Tuning a Minibinder Against a Methyl-Accepting Chemotaxis Protein

The target is a methyl-accepting chemotaxis protein from Crocosphaera watsonii, possibly just one domain of it. Its site is a mostly helical surface where a strip of hydrophobic side chains runs between acidic and amide groups.

Target sequence: MQKLGQGDLDQRVPVVGDDEIAELGSNINTMAQQIQYLLIEQEASAKRQQEEQAKYARQQEEIAHQEKRTF

Starting minibinder, 83 residues: SETMAKLRELLHIFPIIFMLIKIAAEKVADKEIVKKLLKDNYKLIKKNVDEFLEKRDLSPKDRKIVKKNMKEIKKMVQDVLNN

A model of the two together, with the target as the first chain:
């Protein structure tokens, strides 16, 4: 499994000083961080959903197996 | 100057960073939240660049490079918004 899908977005613009170029670099880094956070949360949510679906699928398979045994 | 050295370093990394941002944004399933995030950040970045271009006396070559990068950022944002 790939790392959290945001590993490619670990790169940042160097920020030196407090001028207009530093501010631009900082804002670019903020955008990258915001998207990285969205991907981290998405991956965590997908993992929880996948685990719930697996539990549900096992439960439905057992119910179907029990019904087949009765008939 | 120090400012121009910083600018040239930033311009060198621009295509790489924005390509990575586009790829990552395309992976986000909640398209409305990523569209809003990109719109808000584009407005801020455009404001920064416009202020920079107004405040600094760049060579014609450097000015073209900055404007080219902004056009590419705009295209990236539009591609995600239209997806």
């Amino acid at each position: 499994m790939q790392k959290l899908g945001q590993g490619d977005l670990d790169q940042r613009v160097p920020v030196v000083g407090d001028d207009e170029i530093a501010e631009l670099g900082s804002n670019i880094n903020t955008m990258a961080q915001q998207i990285q956070y969205l991907l981290i949360e998405q991956e965590a949510s997908a993992k929880r959903q996948q685990e719930e679906q697996a539990k549900y699928a096992r439960q439905q398979e057992e119910i179907a197996h029990q019904e087949k045994r009765t008939f | 100057s120090e400012t121009m050295a910083k600018l040239r370093e930033l311009l060198h990394i621009f295509p790489i960073i924005f390509m990575l941002i586009k790829i990552a944004a395309e992976k986000v399933a909640d398209k409305e939240i990523v569209k809003k995030l990109l719109k808000d950040n584009y407005k801020l970045i455009k404001k920064n660049v416009d202020e920079f271009l107004e405040k600094r006396d760049l060579s014609p070559k450097d000015r073209k490079i900055v404007k080219k990068n902004m056009k590419e950022i705009k295209k990236m944002v539009q591609d995600v918004l239209n997806n």

All structures and binding outcomes here are predicted rather than measured. Each trial alters the best design so far, called the current lead.

Trial 1 makes Asp40Glu in the binder's second helix, where the aspartate has no lasting contact with the target. Against the current lead, predicted binding is equivalent. Glutamate also finds no partner, which probably explains the result, and the change is dropped.

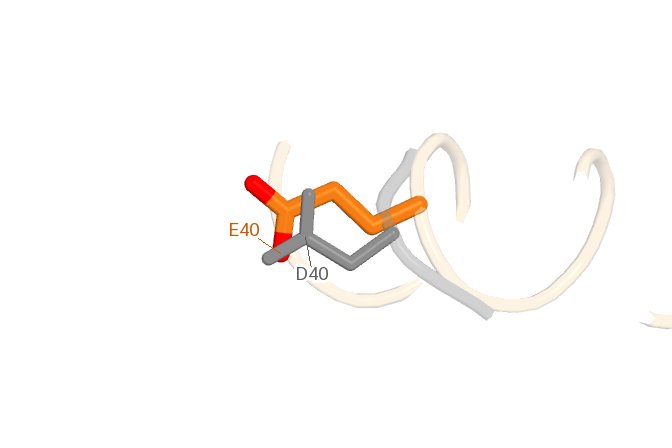
Asp40Glu, with no target residue near enough to draw; close-ups show the old side chain in gray, the new in orange and target residues in blue. Each close-up shows one of several predicted models, with close polar atoms joined by dashes; the description keeps to bonds found in a majority of the models.

Trial 2, Ala24Leu, enlarges a first-helix residue that grazes target Leu9, Ile35 and Leu39. It is expected to weaken binding. Leucine rests against target Ile35, Leu38 and Leu39, but binder Lys6 loses its hydrogen bond to the target Val16 backbone and its salt bridge to target Asp19. The added bulk may lever the helix out of position, and alanine stays.

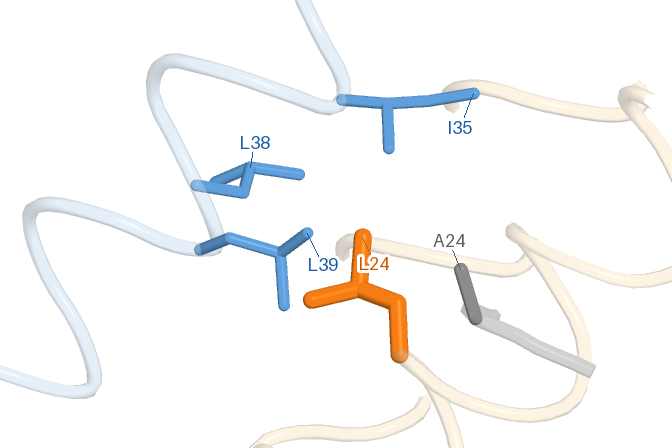
Ala24Leu beside target Ile35, Leu38 and Leu39, with the old binder laid onto the new pose.

Trial 3, Lys55Met, removes a second-helix charge that just reaches target Glu20. The predicted outcome is no change in affinity. Methionine makes no persistent contact, and the lysine, which is retained, seems to contribute little.

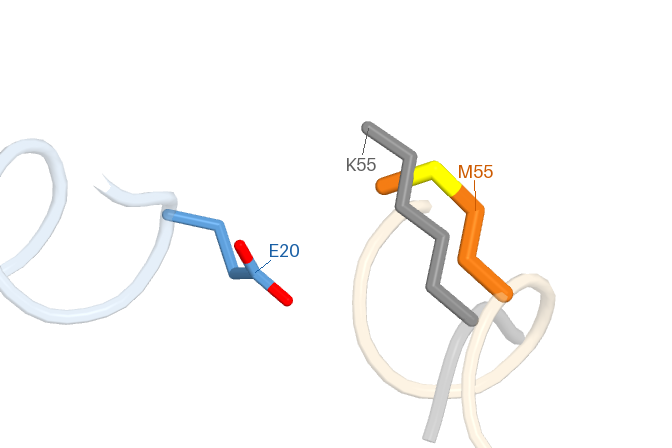
Lys55Met with target Glu20.

Trial 4 is Asn48Trp. This second-helix asparagine lies against target Leu24 and hydrogen-bonds to target Asn27. The thing to know is that the change weakens the modelled interaction. Tryptophan covers target Glu20, Ile21, Glu23 and Leu24 and bonds to the Glu20 backbone, but both it and binder Leu44 lose touch with Asn27. Broader coverage apparently cannot replace a well-fitted polar contact, so asparagine remains.

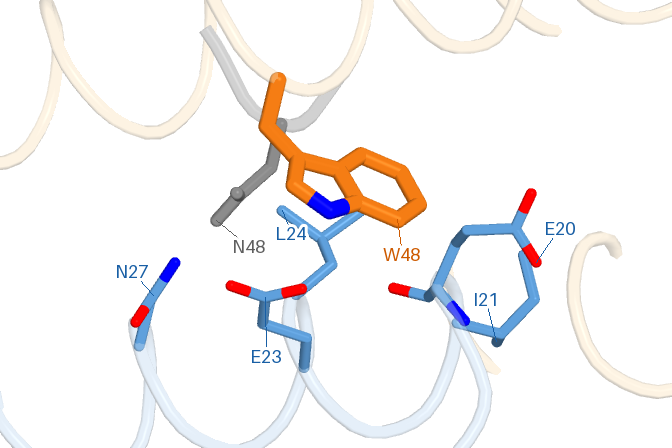
Asn48Trp among target Glu20, Ile21, Glu23, Leu24 and Asn27.

Trial 5, Leu20Ile, reshapes a first-helix side chain lying against target Asp8 and Gln11. Computed binding matches that of the current lead. Isoleucine touches target Asp8 and Leu9 instead, seemingly an even trade, and is not adopted.

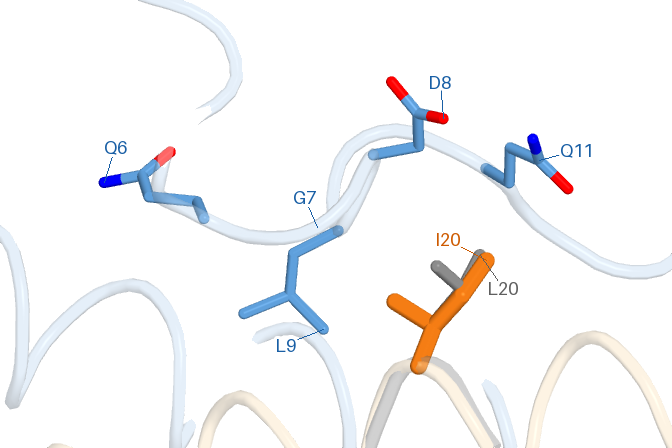
Leu20Ile near target Asp8, Leu9 and Gln11.

Trial 6, Ile33Tyr, alters a second-helix residue resting on target Leu38. It is expected to leave binding as is. Tyrosine meets the same leucine, suggesting that either side chain supplies enough nonpolar surface. Isoleucine stays.

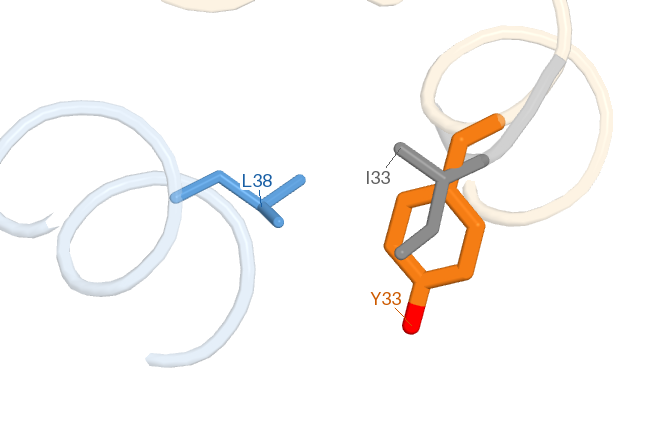
Ile33Tyr with target Leu38.

Trial 7, Leu44Phe, places a ring where the second helix leans on target Asn27. The predicted outcome is a loss of affinity. Phenylalanine still touches Asn27, but the hydrogen bond from binder Asn48 to that residue disappears. The rigid ring may disturb the amide pairing that was also lost in trial 4, and the change is discarded.

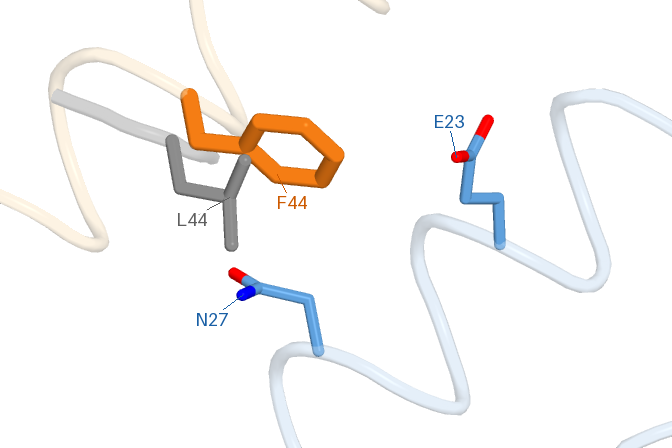
Leu44Phe with target Glu23 and Asn27.

Trial 8, Leu44Lys, gives that same neighbor of target Asn27 a positive charge. The point to note is that the modelled interaction is unaffected. Lysine only brushes Asn27, but the bond from binder Asn48 survives. Sparing that bond may matter more than close packing here. The current lead keeps leucine.

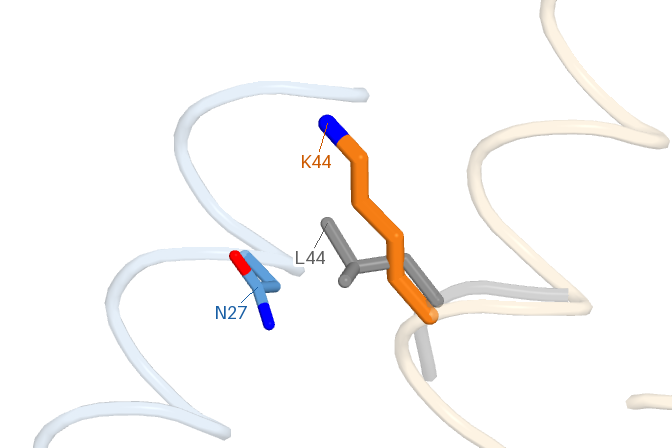
Leu44Lys with target Asn27.

Trial 9, Glu9Leu, replaces a first-helix acid that skims target Pro14. Compared with the current lead, predicted binding is about equal. The new leucine lightly touches target Pro14 and Ile21, while binder Leu10 moves from target Val13 and Leu24 to target Ile21, and binder Lys6 loses its hydrogen bond to the target backbone. The contacts seem reshuffled without net benefit, and glutamate remains.

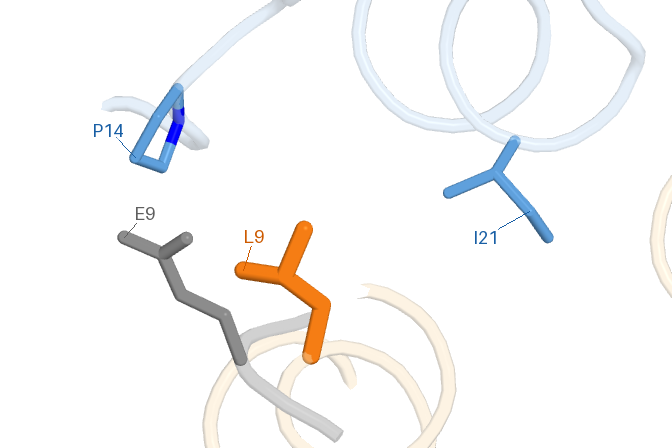
Glu9Leu with target Pro14 and Ile21.

Trial 10, Ala29Thr, falls in the loop after the binder's first helix, where the alanine backbone hydrogen-bonds to target Gln42. Binding is expected to stay as it is. Threonine keeps that bond and adds another to Gln42, while binder Val28 leaves target Leu38. An exposed hydrogen bond competes with water and may be worth little. The change is set aside.

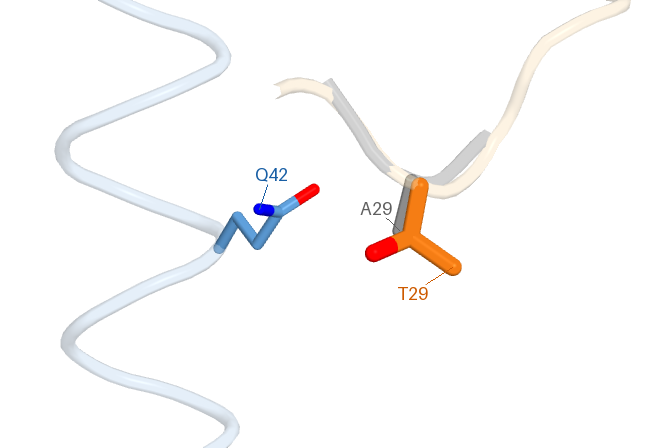
Ala29Thr with target Gln42.

Trial 11 is Asn41Tyr. This second-helix asparagine touches target Met31 and hydrogen-bonds to target Gln34. The predicted outcome is a gain of affinity. Tyrosine spreads across target Asn27, Thr30 and Met31, and binder Ala24 settles against target Leu9. The ring probably buries more of the target helix, outweighing the Gln34 bond that is missing from this model. The variant becomes the current lead.

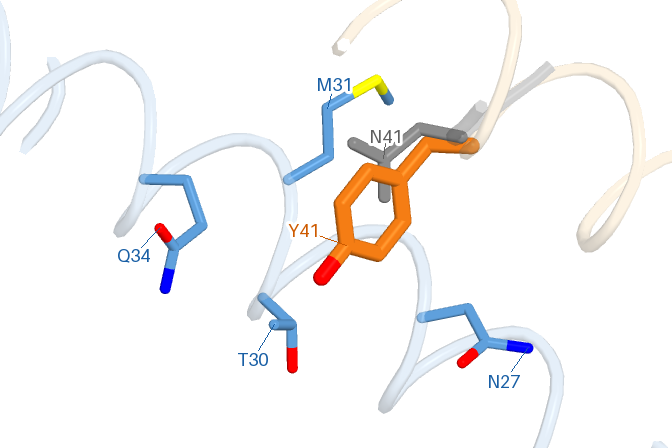
Asn41Tyr with target Asn27, Thr30, Met31 and Gln34.

Trial 12, Glu9Met, returns to the first-helix glutamate, which has no stable partner in the current lead. What matters is that modelled binding strength is left alone. Methionine reaches target Val13, but binder Leu10 releases target Val13 and Leu24. As with leucine at this position, gains and losses may cancel, and the change is dropped.

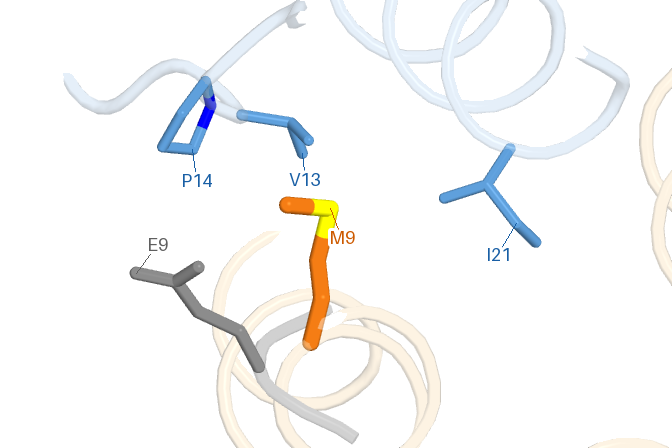
Glu9Met with target Val13, Pro14 and Ile21.

Trial 13, Ala29Lys, lengthens the loop residue whose backbone bonds to target Gln42. Against the current lead, computed affinity is equivalent. Lysine preserves the bond and also lies along Gln42. A backbone contact would explain why alanine, threonine and lysine all serve, and alanine is kept.

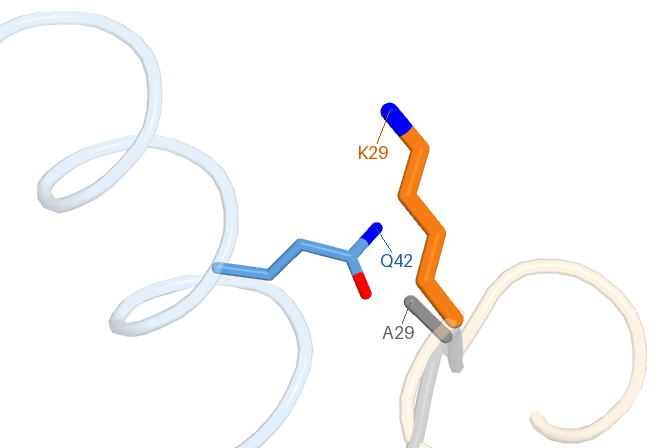
Ala29Lys with target Gln42.

Trial 14, Ala24Ser, adds a hydroxyl to the first-helix alanine now touching target Leu9. It is expected to leave binding unchanged. Serine holds the same contact, which, alongside the leucine result, suggests that small size counts for more here than hydrophobicity. The current lead stands.

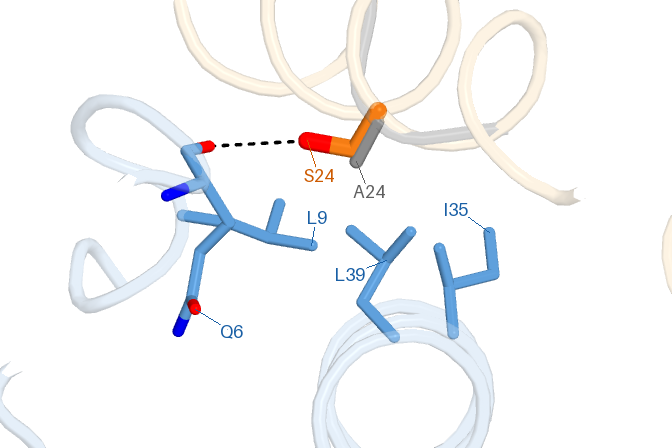
Ala24Ser with target Gln6, Leu9, Ile35 and Leu39.

Trial 15 repeats Asp40Glu, now next to binder Tyr41, with the aspartate still making no regular target contact. The predicted outcome is no change in affinity. Glutamate again appears to lie outside the interface and is not carried forward.

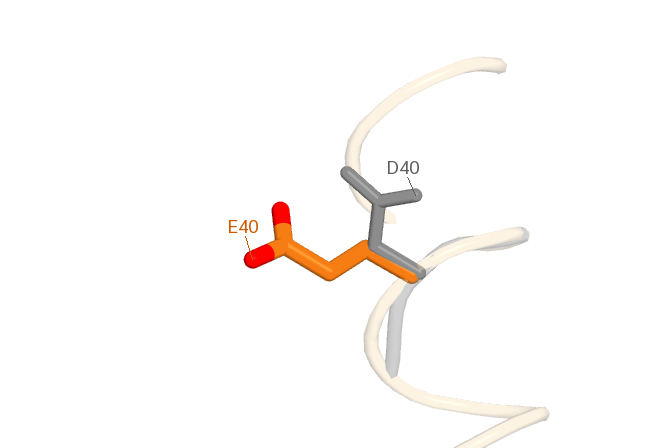
Asp40Glu, with no target residue close enough to appear.

Trial 16, Phe18Lys, puts a charged side chain in place of a first-helix ring that sits against target Ile28 and Met31. The thing to know is that it greatly strengthens the predicted interaction. Lysine has no consistent target contact, and the binder shifts its pose. Binder Lys6 now lies against target Asp19 and binder Glu9 against target Ile21, while binder Leu7 leaves target Ile21 and binder Leu10 leaves target Val13 and Leu24. These contacts alone do not explain so large a gain. Since burying a charge is costly, lysine may favor a pose that presents a better-fitting face of the helix. This variant becomes the current lead.

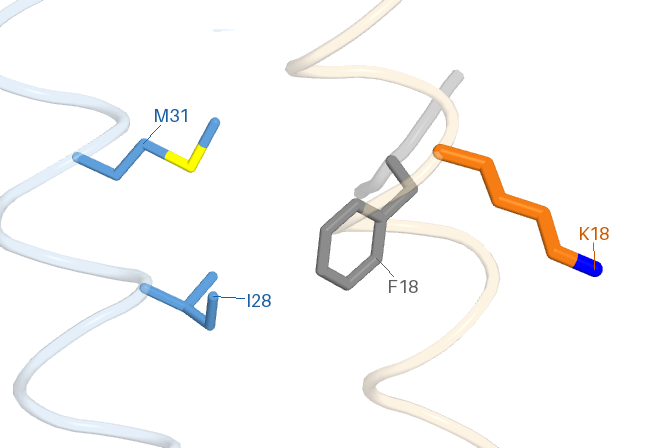
Phe18Lys with target Ile28 and Met31.

Trial 17, Lys55Arg, revisits the second-helix lysine in glancing contact with target Glu20. Relative to the current lead, predicted binding is equivalent. Arginine forms a salt bridge with Glu20, but this peripheral position, which also tolerates methionine, seems to have little influence. Lysine stays.

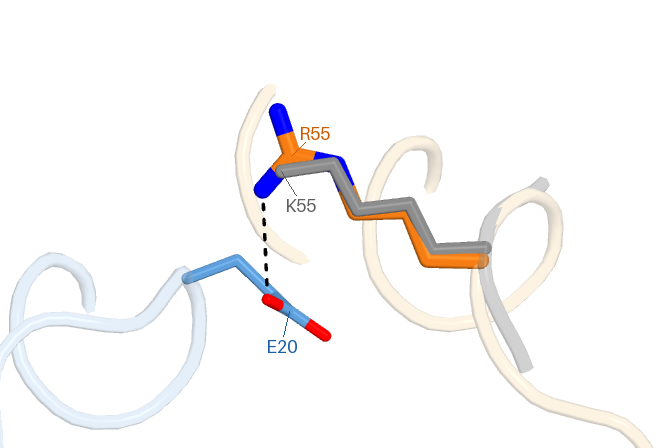
Lys55Arg with target Glu20.

The best design overall carries Phe18Lys/Asn41Tyr. It is predicted to bind far better than the starting design, and its interface is modelled with confidence.

Final sequence: SETMAKLRELLHIFPIIKMLIKIAAEKVADKEIVKKLLKDYYKLIKKNVDEFLEKRDLSPKDRKIVKKNMKEIKKMVQDVLNN

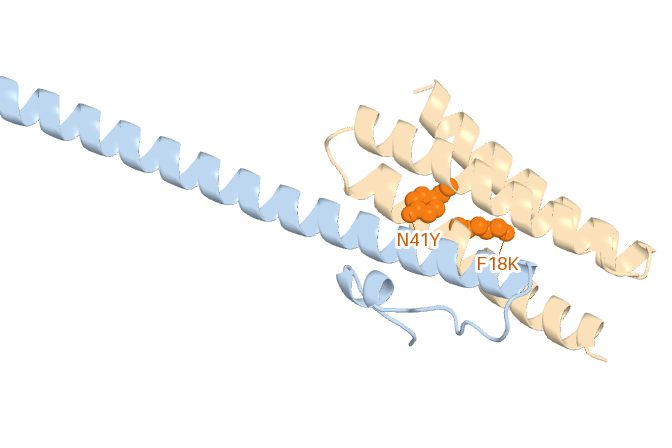
The final complex, with the target in pale blue, the binder in pale orange and the Phe18Lys/Asn41Tyr side chains as orange spheres.

The predictions favor a binder that covers the target's hydrophobic strip with largely aliphatic side chains from two helices. On the first, binder Ile13 meets target Val13 and Leu24, binder Ile17 meets target Ile28, and binder Leu20, which began beside target Asp8, now meets target Met31, Ala32 and Ile35. On the second, binder Ile33, Leu37, Ile45 and Phe52 follow the strip from target Leu38 to target Ile21. Binder position 41 favors tyrosine, which in the final model covers target Thr30, Met31 and Gln34 and hydrogen-bonds to Gln34. Binder position 18 does better with a lysine clear of the interface than a phenylalanine within it.

Polar contacts border this core. Binder Lys6 and Arg56 pair with the acidic patch at target Asp19 and Glu20, the compact amide of binder Asn48 bonds to target Asn27, and the binder's loop backbone holds target Gln42. The predictions favor a small side chain at binder position 24 and argue against large rings at 44 and 48, where those tried cost the Asn27 bond. Extra contacts from binder positions 9, 29 and 55 bring no clear predicted gain.